# Mutating a minibinder against CutC

The target is CutC, a PF03932 family protein from Bacillaceae.

Target sequence: MNHMVKEVCLENDTHVRKAIQFGAQRIELCDNLNVGGTTVSIETCKRVVAMCKENGVTVMALIRCRGGDFIYNEAELREMEASISSFKQFGVDGFVLGCLTPENKLHVPHMRRLLQLVDPQTVTFHMAFDQLASPFEAIDQLSRWRVKRILTHGPHKEIEENLTTLAAYETYADERIVIMPGGGVTKDNASHIAATTGVKELHGTRILW

Starting binder sequence: MKKRKTWREARLRDAFEVRLEIQGGKAYLTVDIFRPLTAKEAKTLGRVVLAILAFAEASELFHKRVRESAQ

Structure prediction before any mutation:
Amino acid sequence: MNHMVKEVCLENDTHVRKAIQFGAQRIELCDNLNVGGTTVSIETCKRVVAMCKENGVTVMALIRCRGGDFIYNEAELREMEASISSFKQFGVDGFVLGCLTPENKLHVPHMRRLLQLVDPQTVTFHMAFDQLASPFEAIDQLSRWRVKRILTHGPHKEIEENLTTLAAYETYADERIVIMPGGGVTKDNASHIAATTGVKELHGTRILW
Amino acid sequence: MKKRKTWREARLRDAFEVRLEIQGGKAYLTVDIFRPLTAKEAKTLGRVVLAILAFAEASELFHKRVRESAQ
């Protein structure tokens, strides 16, 4: 029995119906994918959640107030907190987030503030993970916080060069936290990545089509 | 006397610790095993070592720090 979960990364509501038709189990809802994604508008969130709930599709909202780094000031963090509070009211199923220090470590105070607003089991720590100085220590800490999932690409540009690293994350995590590869994961390579690394969940913009 | 500086590390509970350290223009891989490992833990150790080395290979910052440590 193959129980692979495929998360589709979507920009706005443009391809939500297509994702539903292709059998998406979960989507990550973003704006501005040209800068790696930012938080969508309230109006987009409302529309997408309504469509996905009618069809049993899980909606993960990206909480990222701007492109660039993941080192936020107080105003930016408050904006992210406000986005979480608003999107909870509209029935978003989970959140995608991540905050770093200038030293490429988990930003403990910022992460605690954001995680206080949500059930950590509804959280994906996003690809800021690939910037961490000590990724294995971060797996431990995110697991202690009970975060559900880590979205990671690995150290090399091409995902095919990262399969050993992704397998190491999966083995090290030891079912404490879900390791979900992304970036260059497509319909054509998804099965090979899963078989080689042992991961149970995959993320991509072209993962279903 | 120059001290080794850790660039990457991983610690699996009370089982093992892996560190990649930089000193004197060289990189050093240290593995400390604190007790006998299960087969699963040994597999994890091997994968962790390879992942740390892959990060070093991919990282321009790592190579820069090694060169600078030779000063």

All structures and effects described here come from computation, not from experiment.

## 1. Ala51 to Leu

Problem: To begin with a basic question, what does Ala51 to Leu in the binder do to predicted affinity?

Solution: It reduces it. Ala51, on the binder's first helix, rests against the target's Phe136 and Thr165. With leucine, the binder cannot be placed reliably on the target, perhaps because the larger side chain does not fit. The starting design remains the running best.

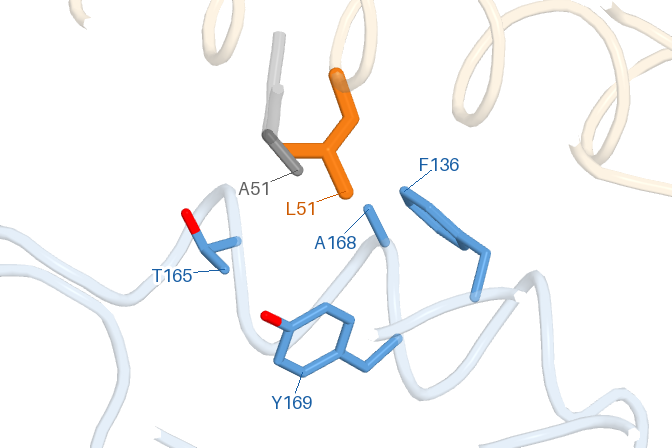
Ala51 to Leu, with the old side chain gray, the new one orange, and target Phe136, Thr165, Ala168 and Tyr169 blue. These views use one predicted model apiece and draw its polar contacts as dashes; the text counts only contacts that most of the models share.

## 2. Leu12 to Glu

Problem: Say whether Leu12 to Glu raises predicted binding.

Solution: It doesn't; it lowers it. Leu12, on the binder's first strand, lies against target Tyr172, while the glutamate variant finds no convincing docked position. A carboxylate probably makes a poor replacement for a hydrophobic contact with that ring. Leucine stays.

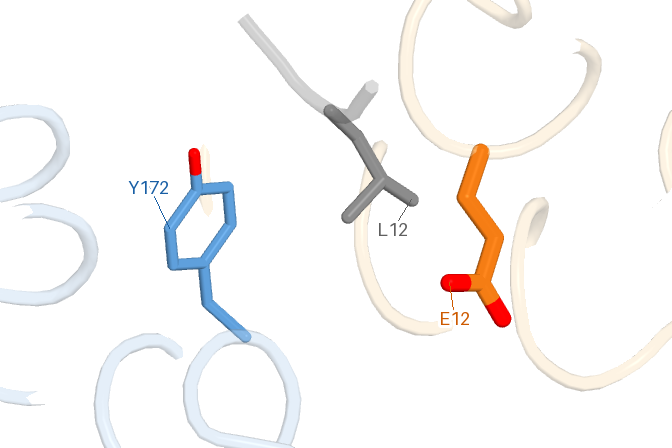
Leu12 to Glu beside target Tyr172, with the variant laid onto the earlier design's pose.

## 3. Leu12 to Phe

Problem: Does Leu12 to Phe make this a better binder?

Solution: Yes, it is predicted to. Phenylalanine keeps the contact with target Tyr172 and also reaches Asp174. The binder's Arg13 gains a salt bridge to that aspartate, and its Val48 meets the tyrosine. Some contacts disappear, including the hydrogen bond from binder Arg47 to target Thr171, but the broader ring seems to suit this patch. This variant becomes the running best.

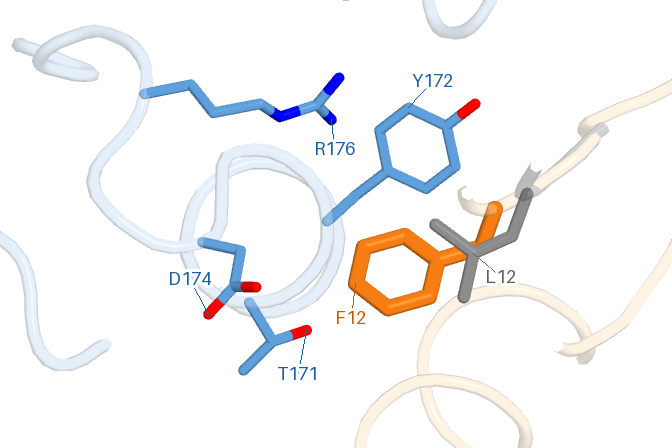
Leu12 to Phe, with target Thr171, Tyr172, Asp174 and Arg176.

## 4. Arg11 to Val and Phe12 to Met

Problem: Is Arg11 to Val, together with Phe12 to Met, harmful or helpful?

Solution: Harmful, the prediction says. Valine preserves the hydrogen bond to target Tyr172, which comes from the binder's backbone. Methionine, however, only grazes that tyrosine, and target Asp174 loses both the ring contact and its salt bridge with binder Arg13. Losing phenylalanine is a plausible cause, though neither mutation is tested alone. Both are dropped.

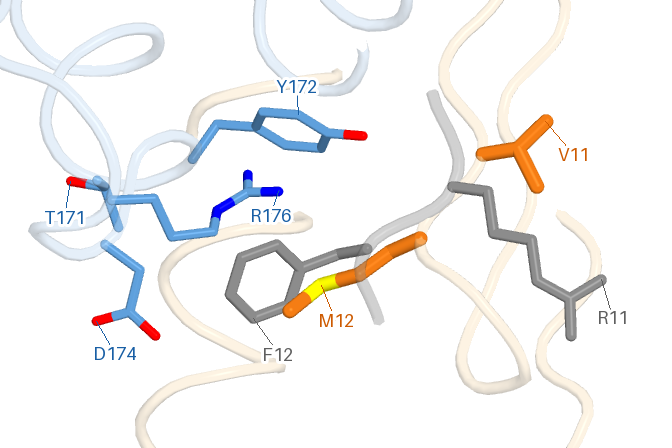
Arg11 to Val and Phe12 to Met, with target Thr171, Tyr172, Asp174 and Arg176.

## 5. Arg13 to Glu

Problem: How does Arg13 to Glu change affinity for the target?

Solution: It is predicted to lower it sharply. Arg13, in a binder loop, pairs with target Asp174 despite lying near the target's positive Arg176. Reversing the charge leaves no trustworthy model of the complex, suggesting that repulsion from the aspartate outweighs any attraction to the arginine. The running best stands.

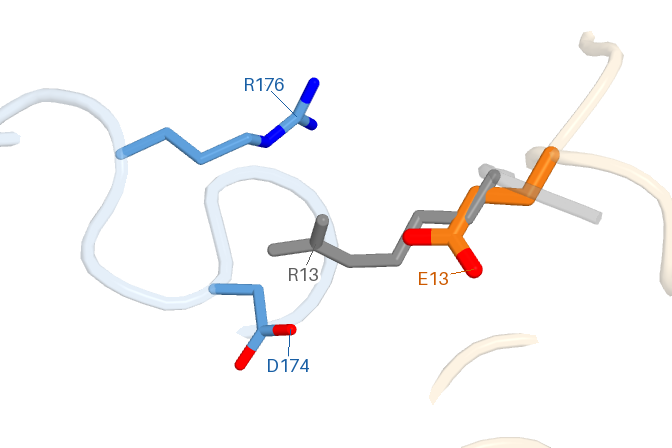
Arg13 to Glu, with target Asp174 and Arg176.

## 6. Arg13 to Ala

Problem: What, then, does Arg13 to Ala do to computed affinity?

Solution: It reduces it. Alanine makes no lasting contact with the target, so the salt bridge goes, and binder Phe12 also loses touch with target Asp174. Removing the positive charge near target Arg176 evidently does not compensate. Arginine is retained.

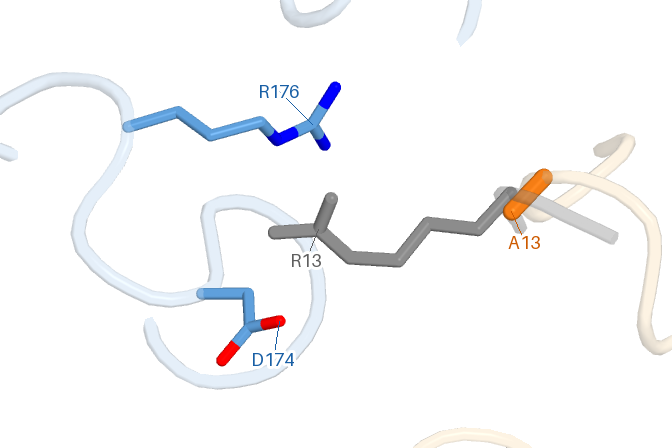
Arg13 to Ala, with target Asp174 and Arg176.

## 7. Arg13 to Lys

Problem: Say whether Arg13 to Lys raises binding.

Solution: It doesn't; predicted binding is about flat. Lysine also forms the salt bridge to target Asp174. Set beside the glutamate and alanine results, this suggests that positive charge matters more here than arginine's particular shape. The running best is unchanged.

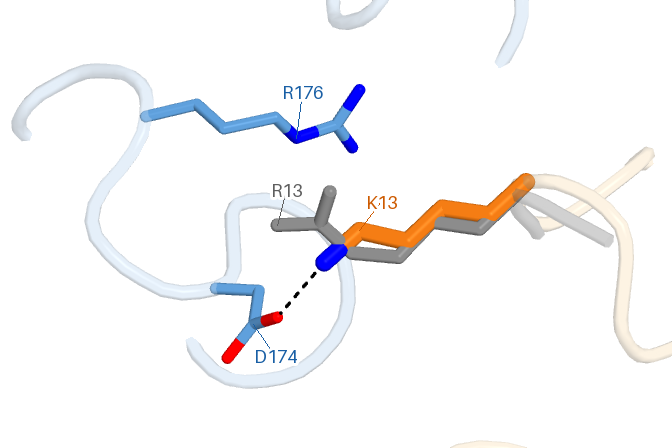
Arg13 to Lys, with target Asp174 and Arg176.

## 8. Arg47 to Leu and Phe55 to Asn

Problem: Do Arg47 to Leu and Phe55 to Asn together make this a better binder?

Solution: Yes, a far better one by prediction. Both sit on the binder's first helix. Leucine covers the same target residues as arginine, Ala167, Ala168 and Thr171, while asparagine only brushes target Pro155, where phenylalanine rested. Binder Thr44 also gains a hydrogen bond to target Thr171.

Leucine may suit the methyl-rich patch because it covers it without bringing a charge, and position 55 may prefer less bulk. The credit cannot be divided between them, and both enter the running best.

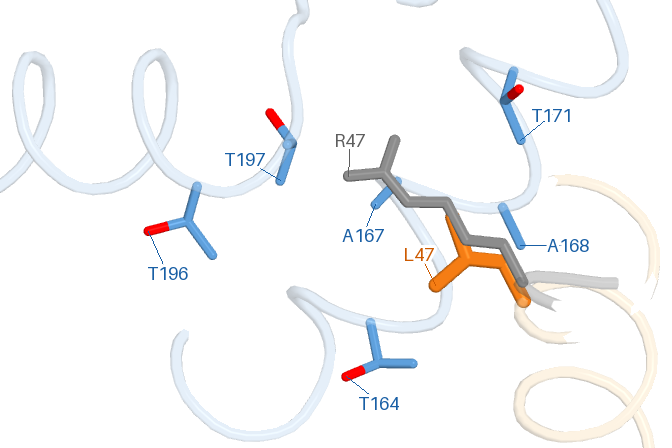
Arg47 to Leu, with target residues including Thr164, Ala167, Ala168 and Thr171.

## 9. Arg8 to Ser

Problem: Is Arg8 to Ser harmful or helpful?

Solution: Helpful, as modelled. On the binder's first strand, Arg8 hydrogen-bonds to the backbone of target Leu132 and Ala133. Serine keeps the second bond and settles against target Ser134. Its neighbours join in: binder Trp7 touches target Ala133, and binder Glu9 makes a backbone hydrogen bond to target Ser134 and meets Glu137. A smaller side chain may let the strand lie closer. Serine is carried forward.

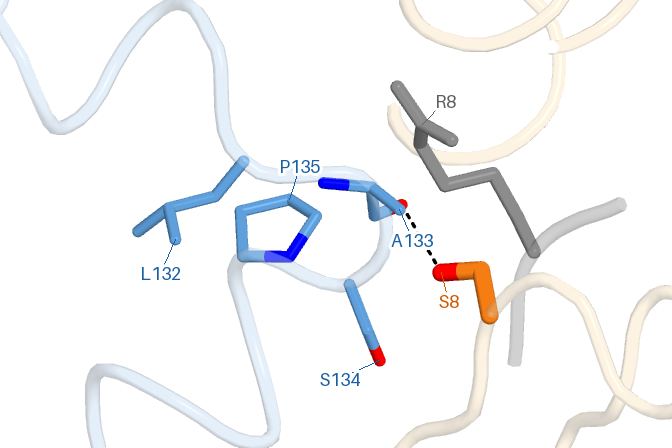
Arg8 to Ser, with target Leu132, Ala133, Ser134 and Pro135.

## 10. Ala10 to Leu and Asn55 to Met

Problem: How do Ala10 to Leu and Asn55 to Met together change affinity?

Solution: They are expected to lower it greatly. Leucine touches target Phe136 and Tyr172, as alanine does. In the running best, Asn55 now lies against target Pro155 and hydrogen-bonds to Tyr169; methionine trades that bond for contact with target Pro135 and Phe136. Binder Trp7 and Ser8 lose their hold on target Ala133 and Ser134. Extra bulk may lift the strand, or the missing bond may matter. Neither mutation is kept.

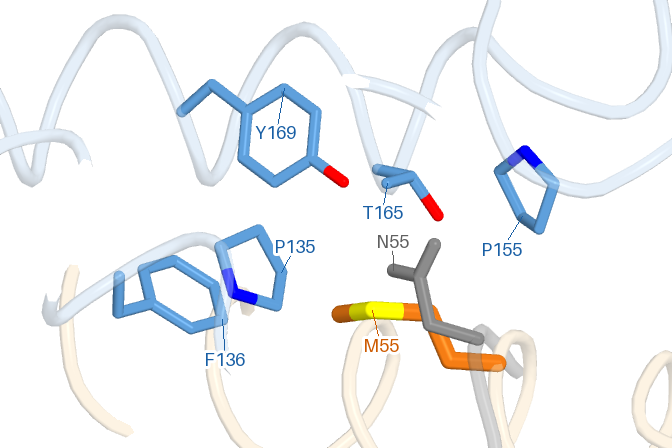
Asn55 to Met, with target Pro135, Phe136, Pro155, Thr165 and Tyr169.

## 11. Leu61 to Arg

Problem: Another simple question: what does Leu61 to Arg do to predicted affinity?

Solution: It leaves it about where it was. Leu61, on the binder's second helix, touches the target loop residues Glu103 and Asn104. Arginine gives up the first contact and adds a hydrogen bond to the second residue, apparently an even exchange. Leucine stays.

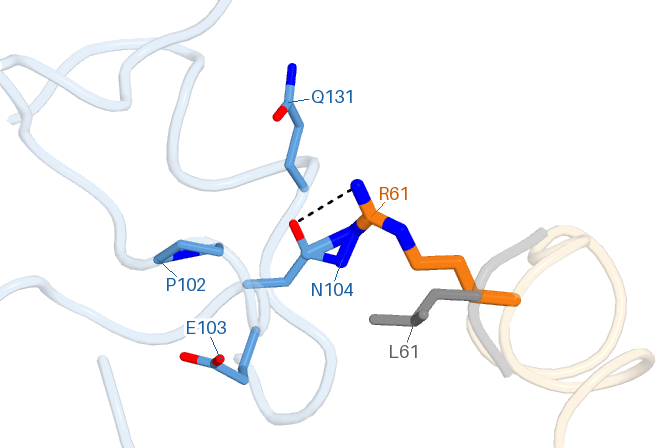
Leu61 to Arg, with target Pro102, Glu103, Asn104 and Gln131.

## 12. Asn55 to Trp

Problem: Say whether Asn55 to Trp raises modelled binding.

Solution: It doesn't; it lowers it. Tryptophan still touches target Pro155 and hydrogen-bonds to Tyr169, and it reaches Asp130 and Gly154 as well. Yet binder Leu61 loses contact with target Asn104. The contacts do not clearly explain the decline, although accommodating the large ring may shift the binder. Asparagine remains.

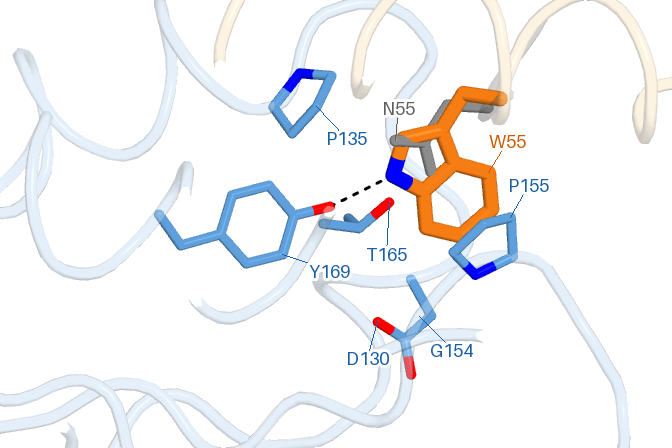
Asn55 to Trp, with target residues including Asp130, Gly154, Pro155 and Tyr169.

## 13. Arg13 to Lys

Problem: With Ser8, Leu47 and Asn55 now in place, does Arg13 to Lys make this a better binder?

Solution: No, it is predicted to be much the same. Either side chain forms the salt bridge with target Asp174, again pointing to charge as the main requirement. The running best keeps arginine.

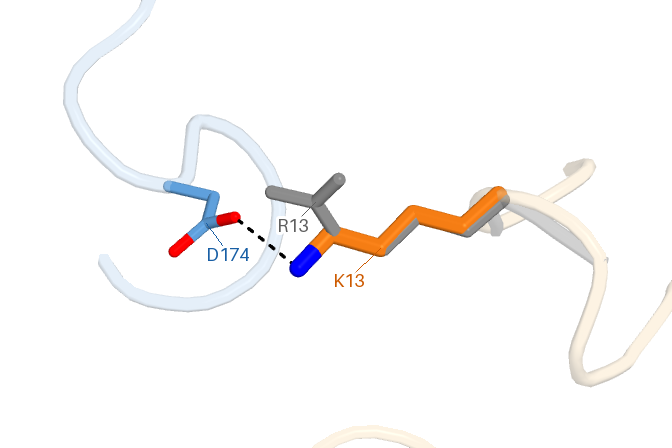
Arg13 to Lys beside target Asp174.

## 14. Glu9 to Asp and Arg11 to Phe

Problem: Is Glu9 to Asp, together with Arg11 to Phe, harmful or helpful?

Solution: Neither, going by the prediction. These strand positions keep their backbone hydrogen bonds to target Ser134 and Tyr172, respectively. Aspartate adds a bond between its backbone and that of target Glu137, but still places a negative charge near that residue. Both positions seem to work mainly through the backbone, though opposing effects could cancel. The pair is not adopted.

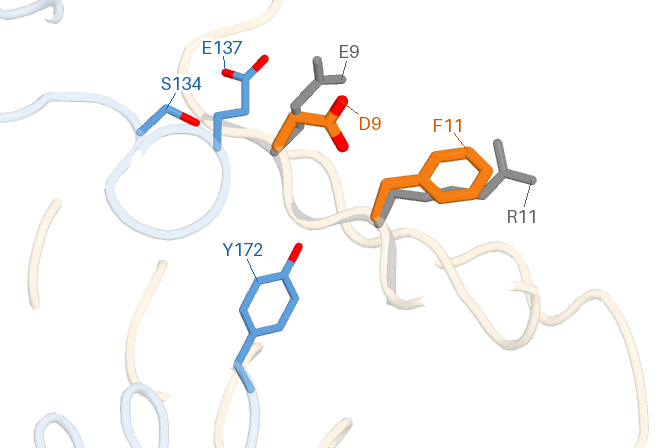
Glu9 to Asp and Arg11 to Phe, with target Ser134, Glu137 and Tyr172.

## 15. Ala51 to Lys

Problem: How does Ala51 to Lys change affinity for the target?

Solution: Computed affinity falls steeply. Lysine retains alanine's contacts with target Phe136 and Thr165 and even hydrogen-bonds to the threonine. New bonds appear elsewhere too, but those from binder Ser8 to target Ala133 and from binder Thr44 to target Thr171 are lost. As with leucine, the likely trouble is limited room, perhaps compounded by burying a charge. Alanine stays.

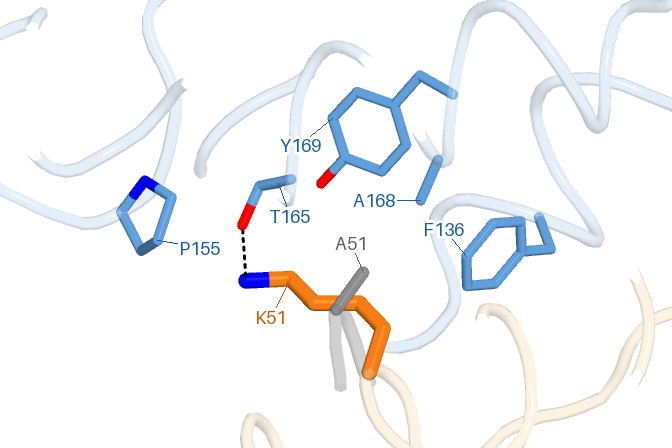
Ala51 to Lys, with target Phe136, Pro155, Thr165, Ala168 and Tyr169.

## 16. Ala10 to Ser

Problem: What does Ala10 to Ser do to predicted affinity?

Solution: It reduces it. Binder Ala10 touches both Phe136 and Tyr172 of the target, whereas serine touches only the phenylalanine. A hydroxyl probably suits these aromatic neighbours less well than a plain methyl group, since it gives up water without gaining a hydrogen bond to the target. Alanine is kept.

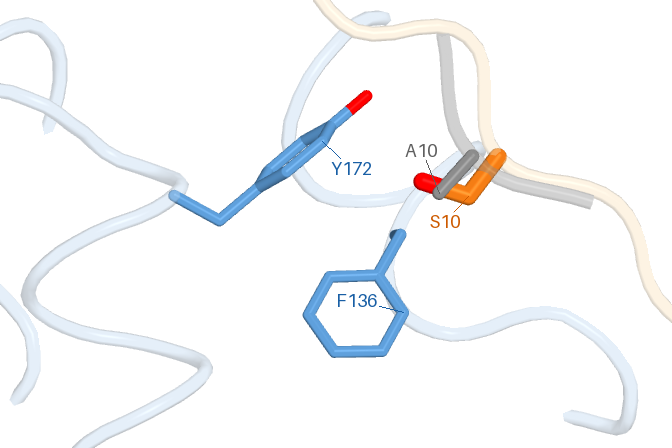
Ala10 to Ser, with target Phe136 and Tyr172.

## What the target wants from a binder

The best design overall is variant 9, predicted to bind far better than the start, with a confidently modelled interface. It carries Arg8 to Ser, Leu12 to Phe, Arg47 to Leu and Phe55 to Asn.

Its sequence: MKKRKTWSEARFRDAFEVRLEIQGGKAYLTVDIFRPLTAKEAKTLGLVVLAILANAEASELFHKRVRESAQ

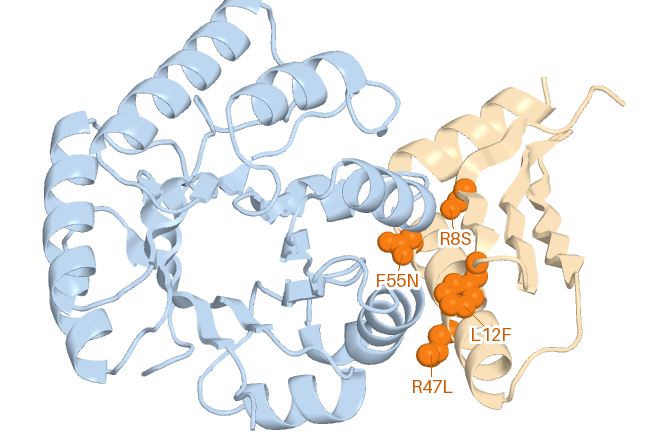
The whole final complex, with the target pale blue, the binder pale orange and the side chains that differ from the start as orange spheres.

The predictions favor a binder whose first strand and first helix both meet the target's Phe136 and Tyr172. Along the strand, they prefer a small serine at position 8, alanine at 10 against the two rings, and phenylalanine at 12. Positions 9 and 11 supply backbone hydrogen bonds and appear more tolerant. Binder position 13 does best with a positive charge, arginine or lysine, facing target Asp174.

On the binder's helix, Val48 and Ile52 give hydrophobic contact with target Phe136, and position 51 does best as alanine. The favored pairing at 47 and 55 is leucine over the target's Ala167 and Ala168, with a compact, polar asparagine by its Pro155 and Tyr169. Farther along, binder position 61 accepts leucine or arginine.

The predictions disfavor acidic residues at binder positions 12 and 13, loss of the charge at 13, serine at 10, and bulky side chains at 51 and probably 55. At those last two positions, they favor the smaller residue even when a larger one adds contacts.